# Designing a minibinder against a Pseudonocardiaceae peroxiredoxin

Target peroxiredoxin: MGANPLAGHVIPGVNGTAVDFDAHRGAPLVVILGNRHTQKTGHEIIESLRSHPQTMSVRVVQVACLRDVPKPLQAMATRHITAGYRGQLSDLAARRAALGAPAVDESTLLNIALDWTGEVTGSFGFSAADRTPVVLVFDHELALLARVTEPGAFAAVRAALATTSVEGTV

Starting minibinder: NKKKKKVKKYIKKVKETLEYFKQFRKEGFKNNEEFTKEEFKKELKKAYKNSKELRKLMSKEDKEELKKAFEDAME

Computed backbone of the complex, before any changes:
């Protein structure tokens, strides 16, 4: 039951819909903390998860630290992130089809939360200046199982998820 | 000189954000994307206009630097 910095947070999402972290209980969750420096690496981690049958259906929430984005540019930042998200959903659907996975609404497996204040990302020590994404693995009650940075992030994430896989397969 | 340091920090953040937009566009929008090059330029012009109050706090050199950053992002 340890403290969970995600508990109680509701922040904007990429499609204008709020991301309510408490609503993510009930299944394992992977959270990727990122910023403008780490986007490519974060996408590569997601692609690695999606290429493996054991992890291809894990829920991922990317939390973008946008504290350093000047206010006049925030709308453009949102538009850029939204366009990237649409591409990620399309890629996810194609990869799942190639692996024979059942059709789903891909937005249930991948979302982006917009941390304009840096409060959520900051609670894990992540900032707009970081050059490496941080991957957090949570169990079905939002208890933190692992905090992973490069290198070896994918293997460590798989290992942490394996400790929950019996529950996640139900 | 606190104001000067704040303005320089702001301009740096703008330049970094604009570079992110340029990098994103180089990696490509598909042909049918709603966010066309023309719309991108329009949004940049709006963002520059919306910085008017902050620009009042800047030296002539800082204003020129900011304007150049936006112009460079439009090409």
């Amino acid at each position: 039951m340890g403290a969970n910095p995600l508990a109680g947070h509701v922040i904007p999402g990429v499609n204008g819909t709020a991301v309510d972290f408490d609503a993510h209980r009930g299944a394992p969750l992977v959270v990727i903390l990122g910023n403008r420096h780490t986007q490519k690496t974060g996408h590569e981690i997601i692609e690695s998860l999606r290429s493996h049958p054991q992890t291809m259906s894990v829920r991922v929430v990317q939390v973008a630290c946008l504290r350093d984005v000047p206010k006049p540019l925030q709308a453009m930042a949102t538009r850029h992130i939204t366009a990237g998200y649409r591409g990620q959903l399309s890629d996810l659907a194609a990869r799942r089809a190639a692996l024979g996975a059942p059709a789903v609404d891909e937005s249930t497996l991948l979302n982006i939360a917009l941390d304009w204040t840096g409060e959520v990302t900051g609670s894990f020590g992540f900032s707009a200046a970081d050059r490496t994404p941080v991957v957090l693995v949570f169990d079905h009650e939002l208890a933190l199982l692992a905090r992973v940075t490069e290198p070896g992030a994918f293997a460590a994430v798989r290992a942490a998820l394996a400790t929950t896989s019996v529950e996640g397969t139900v | 000189n606190k104001k000067k340091k704040k303005v320089k920090k702001y301009i740096k953040k703008v330049k970094e954000t604009l570079e992110y937009f340029k990098q994103f566009r180089k990696e490509g929008f598909k042909n049918n994307e709603e966010f066309t090059k023309e719309e991108f330029k329009k949004e940049l012009k709006k963002a520059y206009k919306n910085s008017k109050e902050l620009r009042k706090l800047m030296s002539k050199e800082d204003k020129e630097e900011l304007k150049k950053a936006f112009e460079d992002a439009m090409e």

All structures and outcomes described here were computed, and none was measured in an experiment.

## T to N at position 17

The first mutant changed T to N at binder position 17, where threonine lay against target L73. The substitution was predicted to be harmless, and was not kept. Asparagine still touched L73, reached target V69 and hydrogen-bonded to the backbone of target D68. The bond may only have repaid the cost of shedding water from a polar amide.

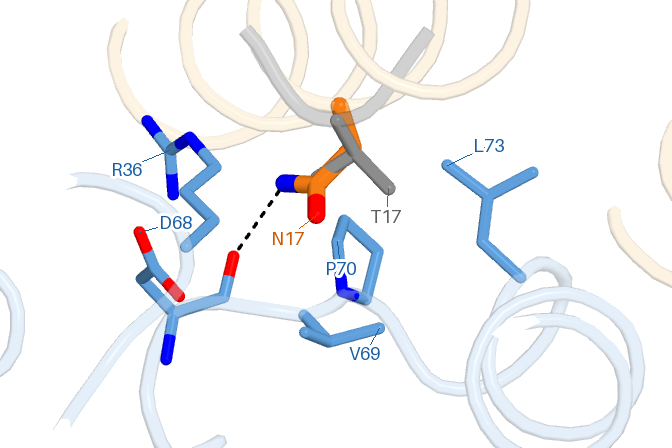
T to N at position 17, with the old side chain gray, the new one orange and target R36, D68, V69, P70 and L73 blue. In every panel, a dashed line is a polar contact in that particular model; a bond that most other predictions lack is treated as absent in the text.

## F to Y at position 24, A to F at position 47

Binder F24 rested on target H80 and G84, while binder A47 grazed target P72 and L73. This mutant was predicted to bind far more weakly and was discarded. The binder shifted its pose, with F47 against P72 and Y24 only brushing target R36 and H80. A ring may not have fitted in alanine's place, though neither substitution was tested alone.

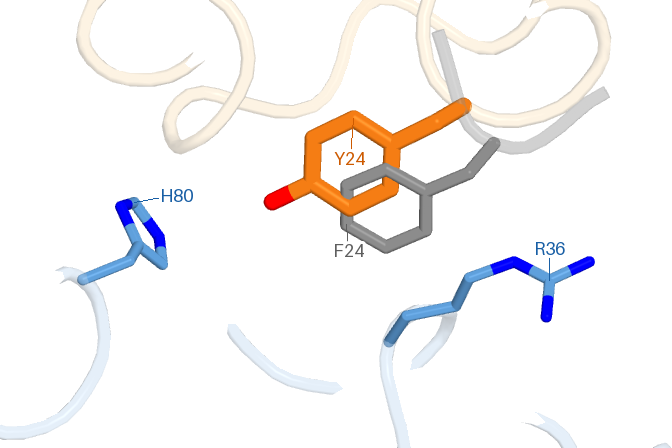
F to Y at position 24 near target R36 and H80, with the old binder overlaid on the new pose.

## G to V at position 28

Binder G28 had no lasting contact with the target. Valine was predicted to leave binding about unchanged, so glycine stayed. V28 met target H80 and A83, but binder F24 left H80 for target Q39, so one contact perhaps just replaced another.

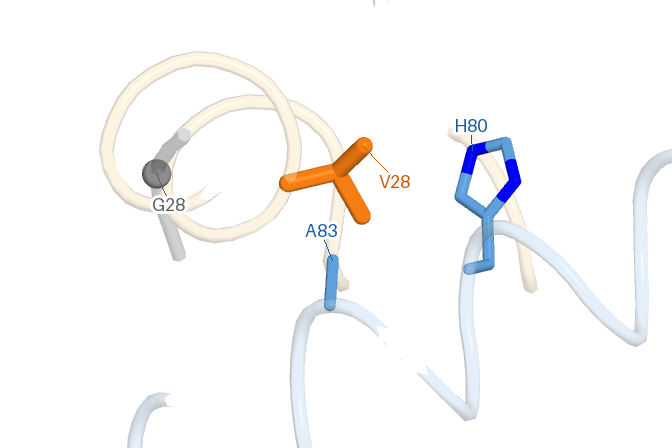
G to V at position 28 near target H80 and A83, with the old binder overlaid on the new pose.

## S to T at position 51

Binder S51, in the third helix, touched target P72. Threonine was predicted to stabilize the complex, and this mutant became the working design. Its partner was still P72, but the extra methyl group probably suited the nonpolar proline ring.

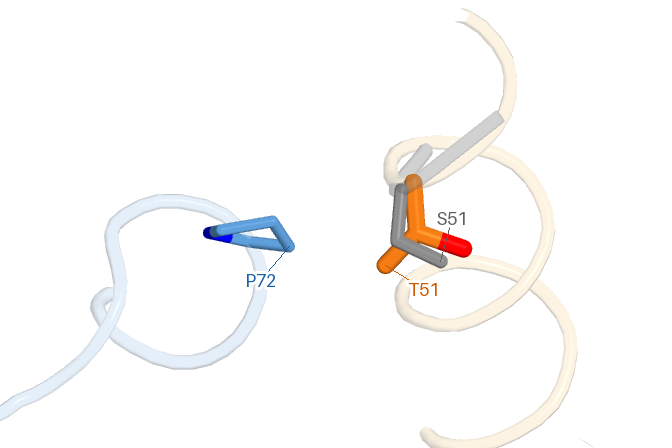
S to T at position 51 beside target P72.

## Y to E at position 20, F to L at position 21, E to T at position 34

Binder Y20 touched target R36 and hydrogen-bonded to target Q39. Binder F21 covered target L73, M76, A77 and H80, and binder E34 skimmed target R79. The combination was computed to be neutral and was set aside. E20 formed a salt bridge with R36, L21 retained only L73 and M76, and T34 touched H80 and bonded to R79 through its backbone. Polar gains may have offset the lost aromatic packing.

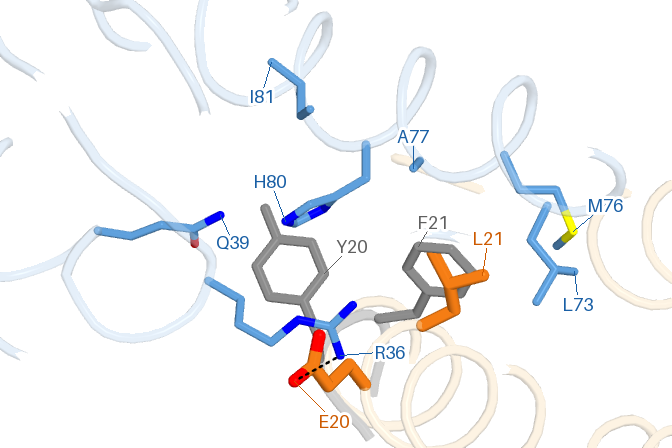
Y to E at position 20 and F to L at position 21, with target R36, Q39, L73, M76, A77, H80 and I81.

## F to Y at position 21, F to N at position 29, E to V at position 34

Besides the F21 and E34 contacts just described, the binder had F29 against target A83. Replacing all three was computed to be unfavorable, and the working design stood. Y21 lost target L73, N29 made no stable contact, and V34 scarcely reached target H80 and A83. Reduced nonpolar packing was a plausible cause, but no single substitution could be blamed.

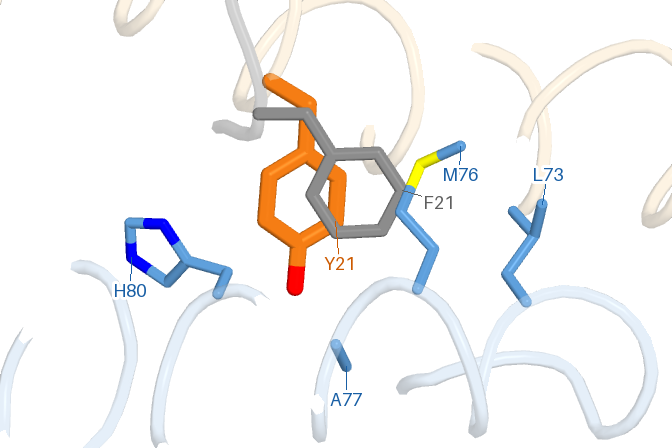
F to Y at position 21 among target L73, M76, A77 and H80.

## K to Y at position 13

Binder K13 formed a salt bridge with target D68 and touched target P70. Tyrosine was predicted to be harmless but was not adopted. It lay against both residues, suggesting that ring packing could stand in for the charge pair.

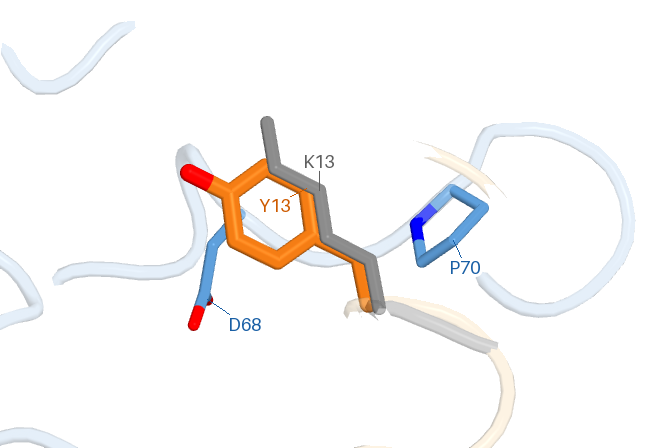
K to Y at position 13 beside target D68 and P70.

## K to D at position 13, E to M at position 43

Binder K13 again began paired with target D68, while binder E43 touched target M76 and formed a salt bridge with target R79. The mutant was predicted to bind more tightly, and both substitutions were carried forward. D13 paired with target R36, despite sitting near the like charge of D68. M43 lay across target A75, M76 and R79, a patch that probably suited a flexible, nonpolar chain. Either change could have supplied the gain.

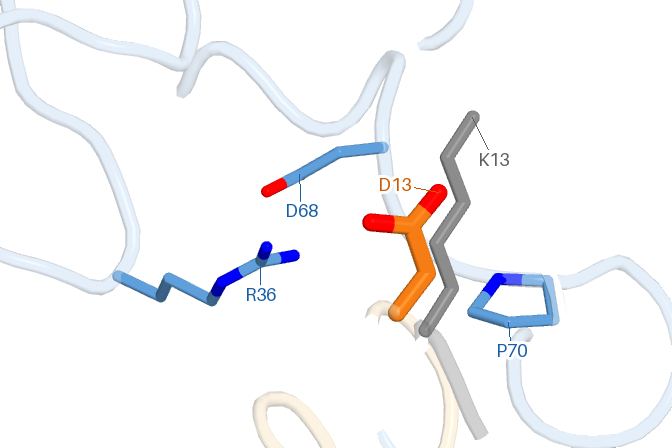
K to D at position 13 near target R36, D68 and P70.

## Y to F at position 20, G to V at position 28, F to Y at position 40

Binder Y20 contacted target R36 and Q39, binder G28 had no steady partner, and binder F40 touched target M76 and H80. Together the substitutions were predicted to be helpful, giving a new working design. F20 gave up the hydrogen bond to Q39 but reached H80, V28 met H80 and target A83, and Y40 kept its partners. Binder E16 also gained polar contacts with target H37 and R131. Valine alone had been neutral earlier, so the benefit probably involved the aromatic changes.

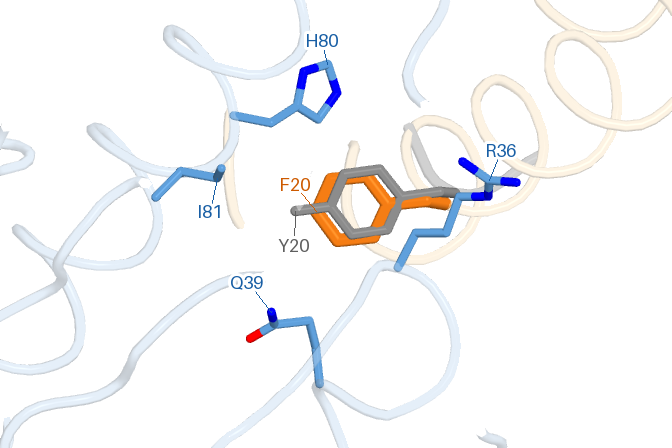
Y to F at position 20 near target R36, Q39, H80 and I81.

## F to Y at position 20, F to L at position 35, Y to F at position 40

Binder F20 touched target R36, Q39 and H80, binder F35 spanned target M76, R79 and H80, and binder Y40 met M76 and H80. This mutant was predicted to destabilize the complex and was dropped. Y20 regained its bond to Q39 but left H80, L35 held only H80, and F40 kept the same partners. Binder E16 lost target H37 and R131. Both the reversions and the smaller side chain at position 35 could have contributed.

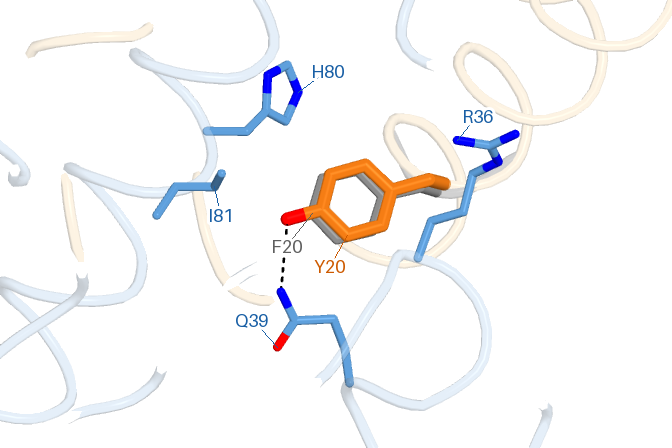
F to Y at position 20 near target R36, Q39, H80 and I81.

## F to Y at position 35

Binder F35 sat in a loop, against target M76, R79 and H80. With tyrosine there, the binder was predicted to bind more tightly, and the substitution joined the working design. Y35 packed against R79, H80 and target A83 and hydrogen-bonded to H80. The hydroxyl probably added a polar anchor without sacrificing the ring, although neighboring contacts also shifted.

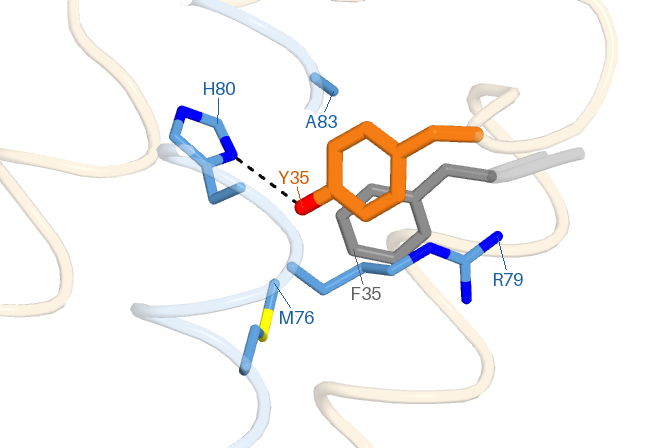
F to Y at position 35 among target M76, R79, H80 and A83.

## F to Q at position 24, M to Y at position 43

By now binder F24 lay against target Q39, K40 and H43, and binder M43 against target M76 and R79. The pair of substitutions was predicted to be harmful and was not retained. Y43 kept both partners and hydrogen-bonded to R79. Q24 bonded to Q39 but lost the other two target residues, so a single hydrogen bond may have been a poor exchange for a broad ring.

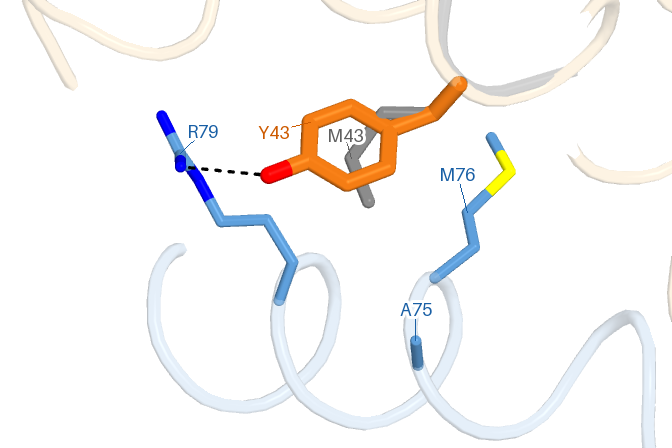
M to Y at position 43 near target A75, M76 and R79.

## M to L at position 43

Binder M43 rested on target M76 and R79. Leucine was computed to make little difference, and methionine remained. L43 touched the same residues, as might be expected of a nonpolar chain of similar size.

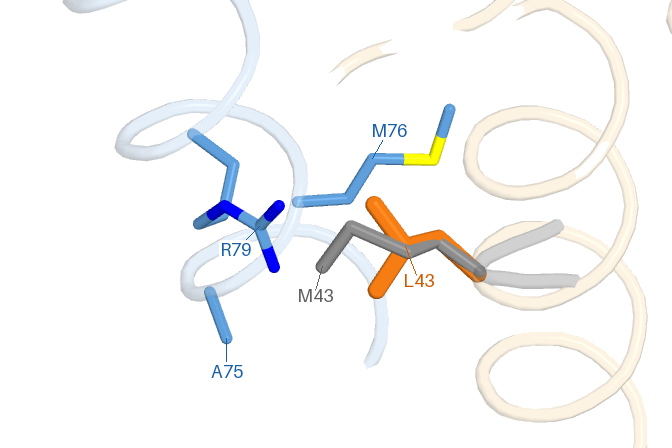
M to L at position 43 near target A75, M76 and R79.

## M to Y at position 43

Here tyrosine alone replaced binder M43 against target M76 and R79. Predicted binding was about the same, so the working design was unchanged. Y43 preserved both contacts, suggesting a site tolerant of different shapes. By inference, the earlier loss with Q24 and Y43 came mainly from position 24.

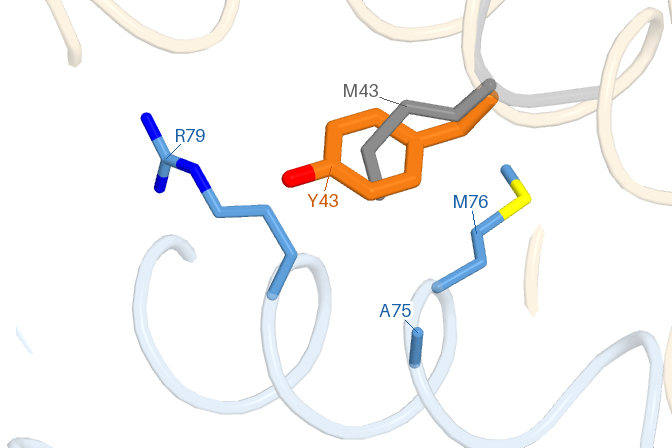
M to Y at position 43 beside target A75, M76 and R79.

## L to I at position 18, A to L at position 47

Binder L18 packed against target L73, and binder A47 lay just within reach of target P72 and L73. The mutant was computed to be highly unfavorable and was rejected. It could not be placed reliably on the target, so no contacts explained the result. Both mutants that enlarged A47 fared much worse in the predictions, suggesting crowding, but each carried a second substitution.

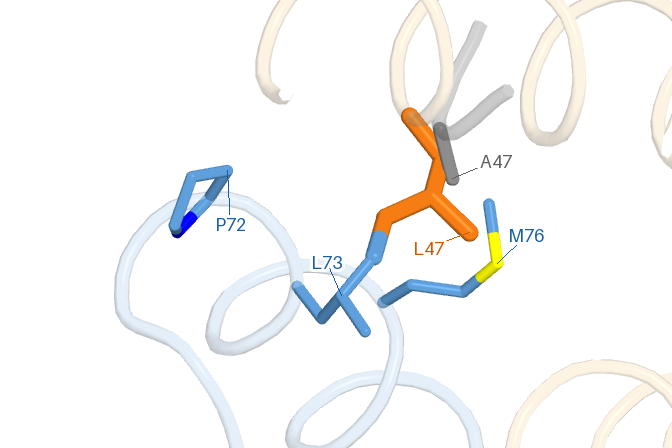
A to L at position 47 near target P72, L73 and M76.

## The resulting design

The best design came from F to Y at position 35. It carried D13, F20, V28, Y35, Y40, M43 and T51, and was predicted to bind far more tightly than the starting binder, with a confidently modelled interface.

Final sequence: NKKKKKVKKYIKDVKETLEFFKQFRKEVFKNNEEYTKEEYKKMLKKAYKNTKELRKLMSKEDKEELKKAFEDAME

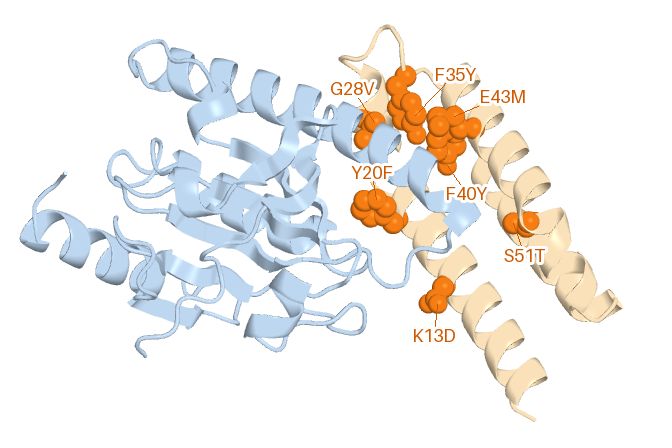
The final complex, with the target pale blue, the binder pale orange and side chains that differ from the start as orange spheres.

## What the target wants from a binder

The predictions favored nonpolar cover over target P70, P72, L73 and M76, supplied by binder Y10, V14, L18, F21, Y40, L44, T51 and F70. Threonine was preferred to serine at binder position 51, while position 43 accepted methionine, leucine or tyrosine.

Around target H80 and A83, they favored tyrosine at binder position 35, offering both a ring and a hydrogen bond, with F21 and V28 nearby. Binder F20 and F24 extended the aromatic cover toward target Q39. Acidic residues lined the edges, with binder D13 and E16 facing target R36, and binder E39 facing target R79.

With the caution that these substitutions came in combinations, the predictions argued against enlarging binder A47, replacing F24 or shrinking the ring at position 35. An added hydrogen bond or salt bridge did not by itself ensure tighter predicted binding.